Q: A proline in a surface loop, just past two aspartates, marks this site on HIV-1 protease. What are the sequences?

Target: PQITLWQRPIVTIKIGGQLREALLNTGADDTVLEDIDLPGRWKPKLIVGIGGFVKVRQYEQVPIEIAGHKVVGTVLIGPTPSNIIGRNLMTQLGATLNF

Starting antibody Fv: VH: QVQLQQSGPELEKPGASVKISCKASGYTFTKSSINWVKQSHGKSLEWIGLIDPKSGETSYNQKFRGKATLTVDKSSSTAYMDLLSLTSEDSAVYFCARTSTKNLREEYWGSGTPVTVSS VL: DIELTQSPAIMSASPGEKVTMTCSASSSINYIHWYQQKSGTSPKRWIYDTSKLGSGVPGRFSGSGSGNSYSLTISSVEAEDDATYYCQQLYSSPYTFGSGTKVEIK

Folding the sequences together gives this model.
Amino acid sequence: PQITLWQRPIVTIKIGGQLREALLNTGADDTVLEDIDLPGRWKPKLIVGIGGFVKVRQYEQVPIEIAGHKVVGTVLIGPTPSNIIGRNLMTQLGATLNF
Amino acid sequence: QVQLQQSGPELEKPGASVKISCKASGYTFTKSSINWVKQSHGKSLEWIGLIDPKSGETSYNQKFRGKATLTVDKSSSTAYMDLLSLTSEDSAVYFCARTSTKNLREEYWGSGTPVTVSS
Amino acid sequence: DIELTQSPAIMSASPGEKVTMTCSASSSINYIHWYQQKSGTSPKRWIYDTSKLGSGVPGRFSGSGSGNSYSLTISSVEAEDDATYYCQQLYSSPYTFGSGTKVEIK
Repeated sequence: PQITLWQRPIVTIKIGGQLREALLNTGADDTVLEDIDLPGRWKPKLIVGIGGFVKVRQYEQVPIEIAGHKVVGTVLIGPTPSNIIGRNLMTQLGATLNF
Repeated sequence: QVQLQQSGPELEKPGASVKISCKASGYTFTKSSINWVKQSHGKSLEWIGLIDPKSGETSYNQKFRGKATLTVDKSSSTAYMDLLSLTSEDSAVYFCARTSTKNLREEYWGSGTPVTVSS
Repeated sequence: DIELTQSPAIMSASPGEKVTMTCSASSSINYIHWYQQKSGTSPKRWIYDTSKLGSGVPGRFSGSGSGNSYSLTISSVEAEDDATYYCQQLYSSPYTFGSGTKVEIK
């Protein structure tokens, strides 16, 4: 199956031993997921959310399967209205999914 | 308290099917994935697969595709695993397990369901 | 699939001894979880994220490692440590377990 970038499809992701749904969102730079505790080192980061800045945990080099494709990249964990797969991982998905 | 209550032991003949249940309590069922694990007598643990109770989506170890089918019933907070076309190689203890999404320190396992397939 | 090879398969130890077991991955991974299983029971997450102790786990246990090589050490074994220890990776599905190290306390 092929995912077109002008649509915002909901896809299944596998991360940290959990299956989740996430929105592919070309309007977002970063990938932000909530309600999951990941192993490994992380750095605090502030991002813009509703009502001001939101603290998230930045994990680098995270293995994540998005719509069945294995990629590795930066994932932010913290409160978000929706789980978002941003451009930082979609660039890997674009190459992978087009094959 | 989080509990995963599994159905009792099964004794079956080759070629039969069995359905194992795993009833969850003490947490919001749809918030965590359920893993299934096989342990043959005297052998290591094998990861069978994973199901998301919210969406019903599954991910399987390729070794178990066609052998195991994972489902959930959200209204009863119960996960199920069907084992099809049983052979003696399917004799094992089968576990369900969940990892807390709030704390990786906590992982909860059912007590296991023994399945014996005898000729 | 990523294979996890544990060594030794079986070891004996007397109370008070230091023991170390290893878990080797067939390709580089970023962390490992360890489980303790006593006979007739379900596995329990014992060490997570390579080095962090699970709930209720005594301080004599420690974990370390990176990449392809990980270890679990018990600084001074006690009778209650008699069990089989398994490692597991969650880097890539299928989420494989190691072959296990059975620790027998004499």

A: Numbering runs sequentially along each chain. Antibody residues carry a heavy-chain or light-chain label, and all others are the target's. Every structure and effect on binding here comes from computation, not experiment.

Q: What does heavy-chain Asp52Ser + light-chain Tyr95Trp do?

A: The mutant is predicted to bind far more weakly. In the parent sequence, heavy-chain Asp52 rests against Leu19, and light-chain Tyr95 against Lys14 and Gly17. The mutant has no reliable placement, so neither swap can be singled out.

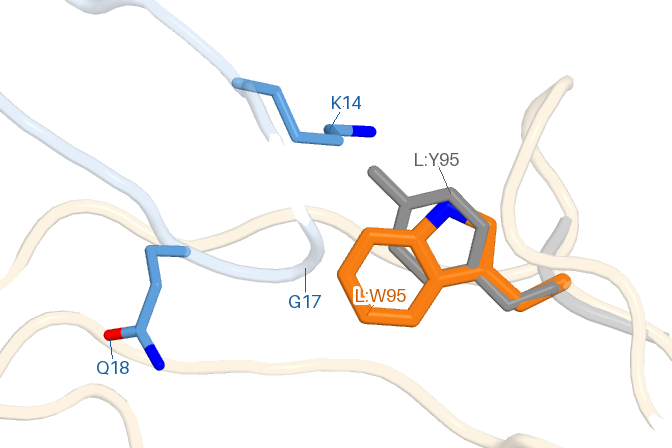
Light-chain Tyr95Trp is overlaid on the parent's pose near Lys14, Gly17 and Gln18, with the old side chain gray, the new one orange and target residues blue. Only one of the repeated predictions is pictured each time, with dashes for its possible hydrogen bonds; the discussion ignores those that don't recur across predictions.

Q: And heavy-chain Thr99Pro + light-chain Ser92Gly?

A: This is expected to hurt. The threonine's backbone hydrogen bond to Gln18 and the serine's bond to Lys70 both go, consistent with proline lacking an amide hydrogen and glycine a hydroxyl. Heavy-chain Ser32 gains a bond to Gln18, but light-chain Ser93 loses one to Glu65.

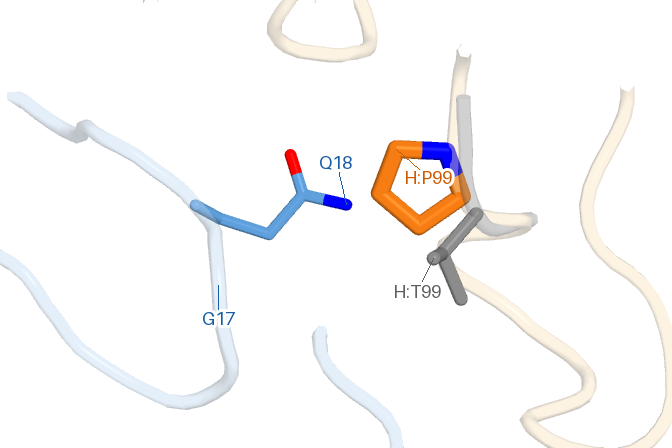
Heavy-chain Thr99Pro appears beside Gly17 and Gln18.

Q: What about heavy-chain Thr101Glu + Leu104Pro?

A: Predicted binding is much weaker, with no dependable pose. These CDR-H3 residues normally hold the loop from Asp35 to Pro39. Glutamate may repel its aspartates, while proline could disrupt the backbone bond to Asp37.

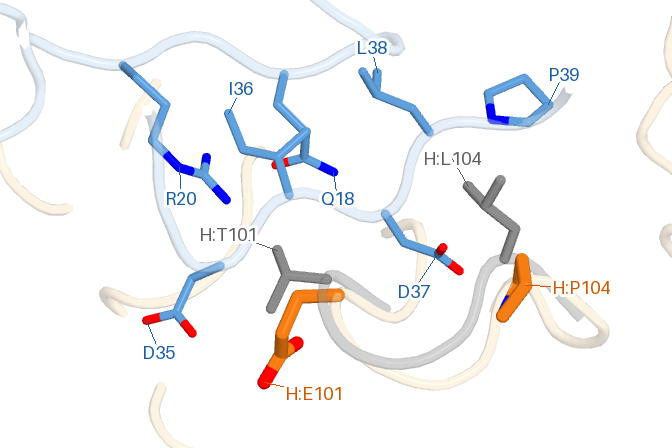
Heavy-chain Thr101Glu + Leu104Pro is shown with Asp35, Asp37, Leu38 and Pro39.

Q: How does heavy-chain Thr101Asp + light-chain Asp49Glu fare?

A: It is expected to hurt badly, and its placement is uncertain. An acid again replaces the threonine bonded to Asp35, suggesting repulsion. The other swap lengthens a side chain touching Pro39 and Gly40, and may contribute.

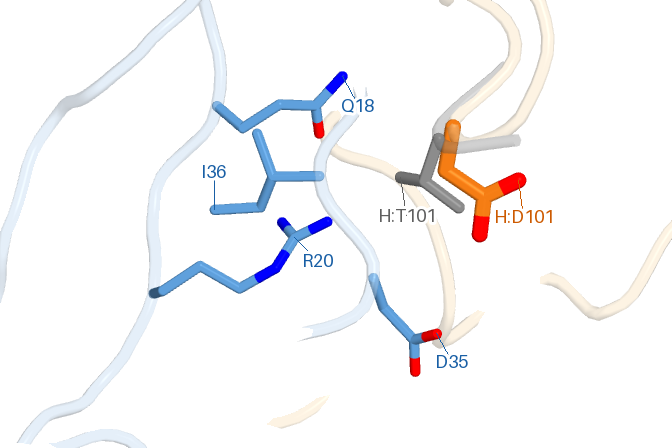
Heavy-chain Thr101Asp sits near Arg20, Asp35 and Ile36.

Q: Heavy-chain Leu104Phe + light-chain Asp49Glu?

A: The pair is predicted to bind far more weakly. Phenylalanine keeps the Pro39 contact and reaches Gly16, but gives up leucine's packing on Asp37 and Leu38. Glutamate preserves aspartate's contacts, and heavy-chain Lys31 gains a salt bridge to Asp35. These changes hardly explain so large a drop.

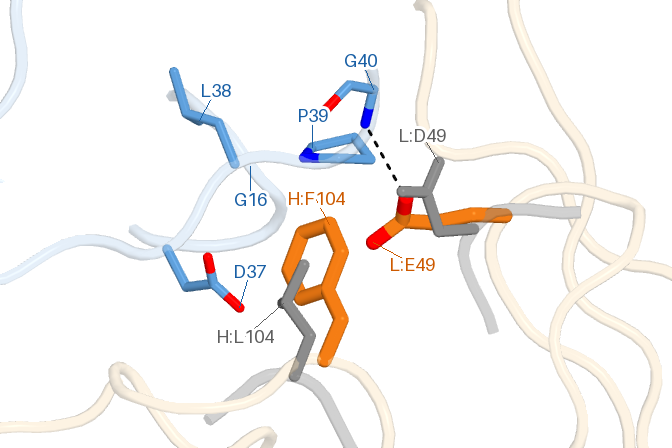
Heavy-chain Leu104Phe + light-chain Asp49Glu is shown with Gly16 and Asp37 through Gly40.

Q: What happens with heavy-chain Thr58Leu + Ser59Arg?

A: A large loss is predicted, and no clear pose emerges. In CDR-H2, the threonine only grazes Leu19, whereas the serine touches it and hydrogen-bonds to Lys14. Arginine would bring bulk and like charge to that lysine.

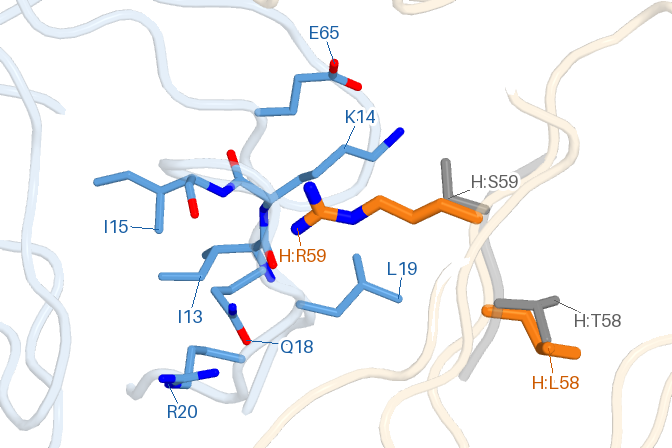
Heavy-chain Thr58Leu + Ser59Arg is overlaid on the parent's pose near Lys14 and Leu19.

Q: And heavy-chain Ser33Asn + Asn103Arg?

A: This mutant is predicted to bind more tightly and becomes the parent sequence. In CDR-H1, asparagine drops serine's Gln18 contacts but keeps the bond to Leu19's backbone and packs against that residue. Arginine replaces a marginal Asp37 contact with packing and a backbone bond at Asp35, and its charge plausibly suits this acidic loop. Heavy-chain Thr99 and Leu104 lose backbone bonds, evidently a tolerable cost.

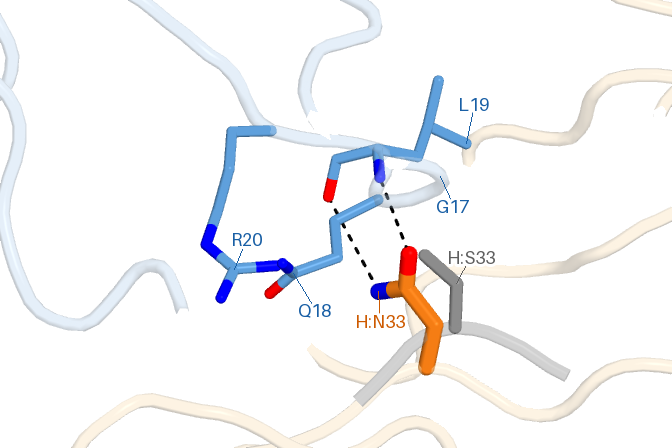
Heavy-chain Ser33Asn appears with Gln18 and Leu19.

Q: What does heavy-chain Thr101His + Arg103Lys do?

A: Predicted binding is about unchanged, so the parent sequence stays. Histidine retains threonine's packing on Asp35 and adds a backbone bond to Asp37, while lysine loses arginine's hold on Asp35. The effects may cancel.

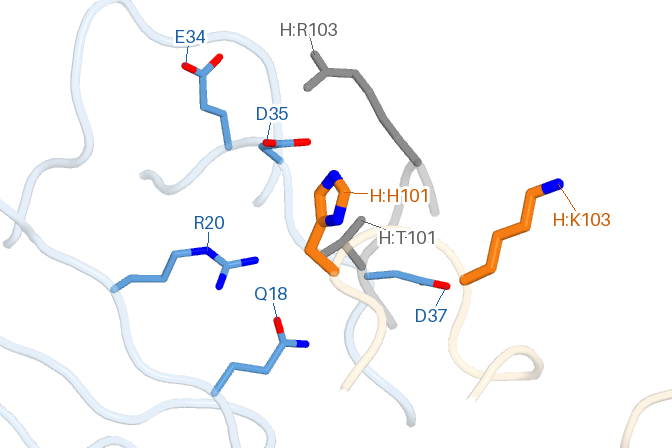
Heavy-chain Thr101His + Arg103Lys is shown with Glu34, Asp35 and Asp37.

Q: How about heavy-chain Glu57Thr + light-chain Thr50Gln?

A: It is expected to help, and both swaps are carried forward. The glutamate sits close to Glu21; neutral threonine removes that likely repulsion and packs on Thr12. Light-chain position 50 makes no lasting contact either way, though light-chain Tyr31 now reaches Gly16 and Pro63.

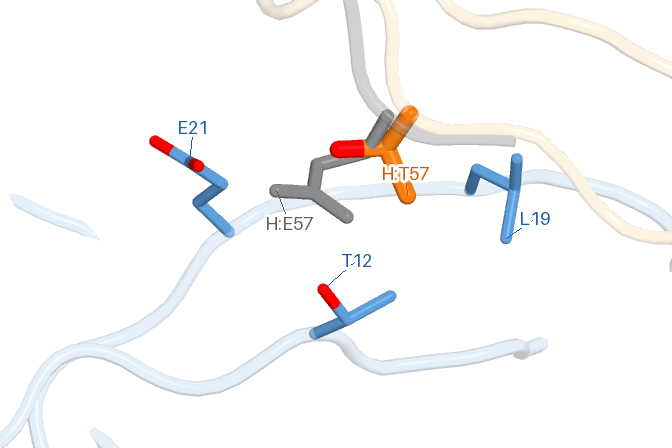
Heavy-chain Glu57Thr lies near Thr12, Leu19 and Glu21.

Q: Heavy-chain Leu50Ala + Ser59Tyr?

A: Much weaker binding is predicted, without a trustworthy pose. Both original residues touch Leu19. Alanine would shrink that hydrophobic contact, and tyrosine may crowd the spot where serine bonds to Lys14.

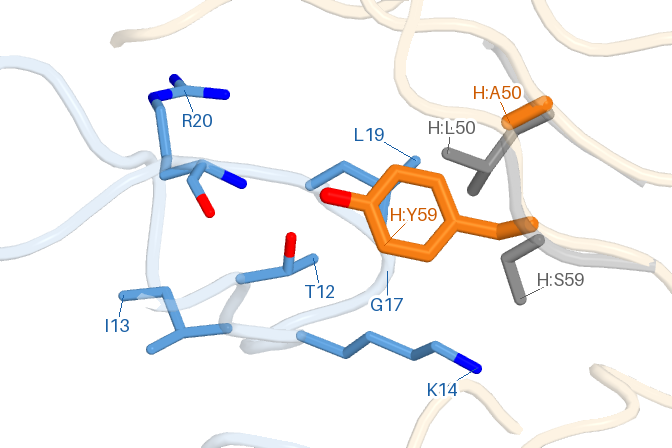
Heavy-chain Leu50Ala + Ser59Tyr is overlaid on the parent's pose near Lys14 and Leu19.

Q: What about heavy-chain Ser59Phe + Lys102Tyr?

A: These swaps are expected to hurt greatly. Phenylalanine still touches Lys14 and Leu19 but loses serine's hydrogen bond, and neighbouring contacts with Leu19 and Thr12 disappear. Tyrosine keeps lysine's contacts with Asp35 and Arg57 and removes a like charge near the latter, so the phenylalanine seems the likelier cause.

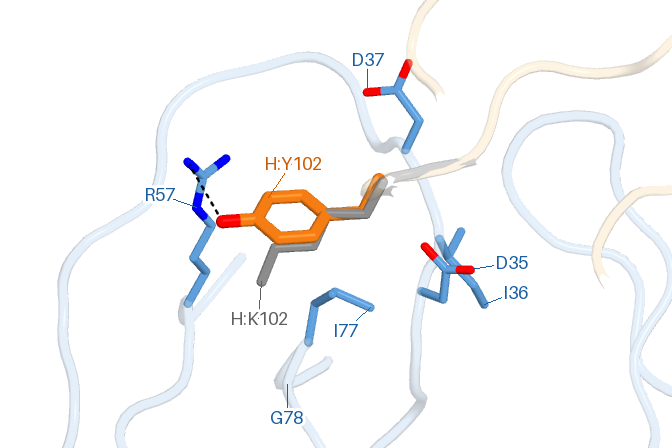
Heavy-chain Lys102Tyr is shown with Asp35, Ile36 and Arg57.

Q: And heavy-chain Ser55Asp + light-chain Tyr95Trp?

A: The mutant is predicted to bind much more weakly and cannot be placed with confidence. Aspartate puts an acid where serine brushes Glu21. Tryptophan may be too large for tyrosine's place against Gly17, though neither mutant carrying it isolates its effect.

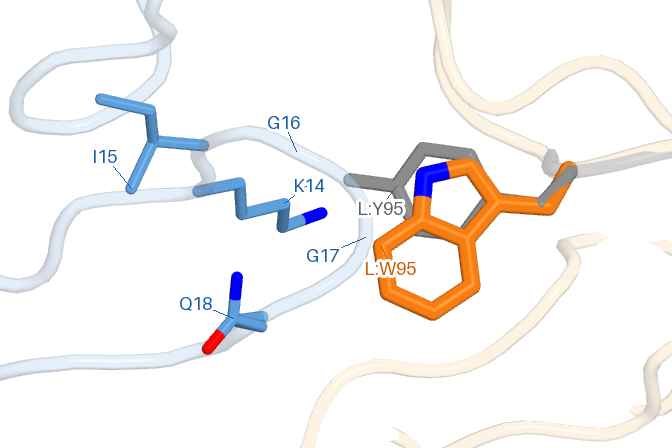
Light-chain Tyr95Trp is overlaid on the parent's pose near Lys14, Gly16 and Gly17.

Q: How does heavy-chain Thr57Asp + Arg103Asn fare?

A: Predicted binding falls steeply, leaving the pose unresolved. Replacing the threonine on Thr12 returns an acid to the vicinity of Glu21, and the arginine on Asp35 is gone. Both changes probably worsen the charge match.

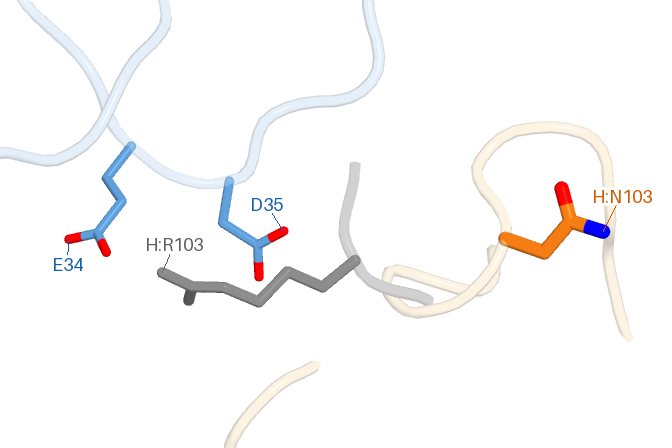
Heavy-chain Arg103Asn is overlaid on the parent's pose beside Glu34 and Asp35.

Q: Heavy-chain Thr99Ile + light-chain Tyr31His?

A: This is expected to hurt severely. Isoleucine, like threonine, scarcely reaches the target. In CDR-L1, tyrosine spans Gly16, Pro39 and Pro63, but the smaller histidine keeps only Pro39. Heavy-chain Asp52 also leaves Leu19, so lost packing is a plausible cause.

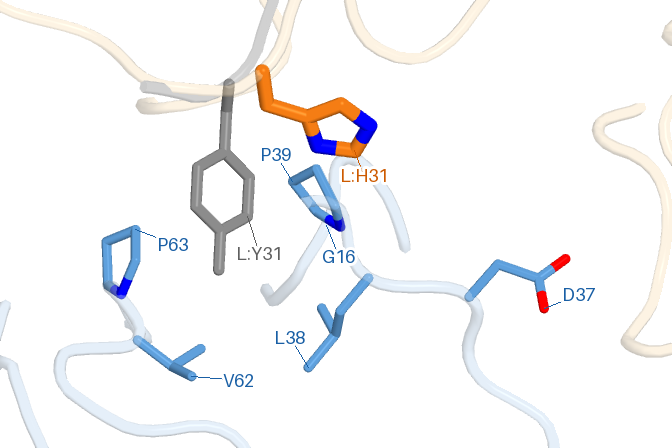
Light-chain Tyr31His appears with Gly16, Pro39 and Pro63.

Q: What does light-chain Asp49Trp + Ser93Ala do?

A: Tighter binding is predicted, making this the new parent sequence. In CDR-L2, aspartate touches Pro39 and bonds to Gly40's backbone. Tryptophan gives up that bond but spreads across Gly16, Asp37, Leu38 and Pro39, hydrogen-bonding to Asp37. Alanine turns serine's faint contacts into packing on Lys14 and a backbone bond to Lys70. Heavy-chain Thr57 also gains a bond to Glu21, and the swaps share the credit.

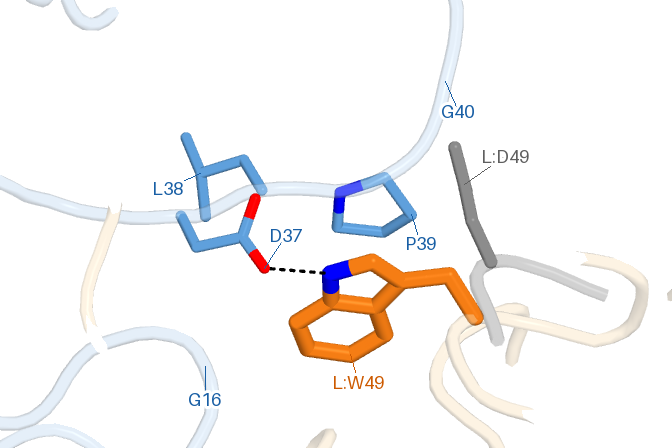
Light-chain Asp49Trp is shown with Gly16 and Asp37 through Gly40.

Q: And heavy-chain Arg105Tyr + light-chain Trp49Asn?

A: It is predicted to bind far more weakly, with no settled pose. The arginine only skims Asp37, though its charge may matter. Asparagine is probably too small to cover tryptophan's patch around Pro39.

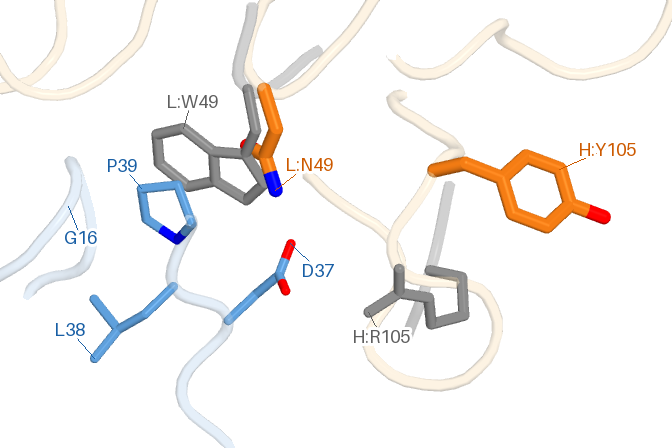
Heavy-chain Arg105Tyr + light-chain Trp49Asn is overlaid on the parent's pose near Gly16, Asp37 and Pro39.

Q: Which design comes out best?

A: The one carrying heavy-chain Ser33Asn + Glu57Thr + Asn103Arg and light-chain Asp49Trp + Thr50Gln + Ser93Ala. It is predicted to bind far more tightly than the starting antibody.

Final sequence: VH: QVQLQQSGPELEKPGASVKISCKASGYTFTKSNINWVKQSHGKSLEWIGLIDPKSGTTSYNQKFRGKATLTVDKSSSTAYMDLLSLTSEDSAVYFCARTSTKRLREEYWGSGTPVTVSS VL: DIELTQSPAIMSASPGEKVTMTCSASSSINYIHWYQQKSGTSPKRWIYWQSKLGSGVPGRFSGSGSGNSYSLTISSVEAEDDATYYCQQLYSAPYTFGSGTKVEIK

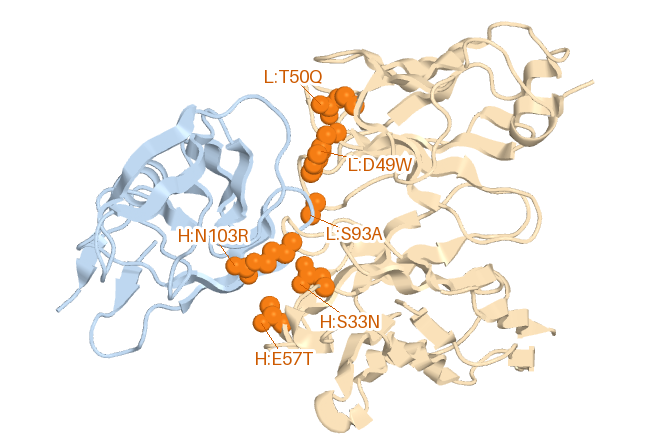
The final complex shows the target in pale blue, the binder in pale orange and the changed side chains as orange spheres.

Q: What does this target want from a binder?

A: With the caution that every swap comes paired, the predictions favor broad aromatic rings around Gly16 and Pro39, supplied by light-chain Trp49 and Tyr31. The acidic loop suits neutral heavy-chain Thr101 and positive heavy-chain Arg103, which finally forms a salt bridge with Glu34.

On the strands, they favor heavy-chain Asn33, Leu50 and Asp52 around Leu19, and small hydroxyl side chains at heavy-chain 57 and 59, bonding to Glu21 and Lys14. Light-chain Ser92 and Ala93 hold Lys70.

They disfavor acids facing Glu21 or Asp35, bulk at heavy-chain 59, proline at heavy-chain 99 or 104, tryptophan at light-chain 95, and smaller replacements for the rings on Pro39.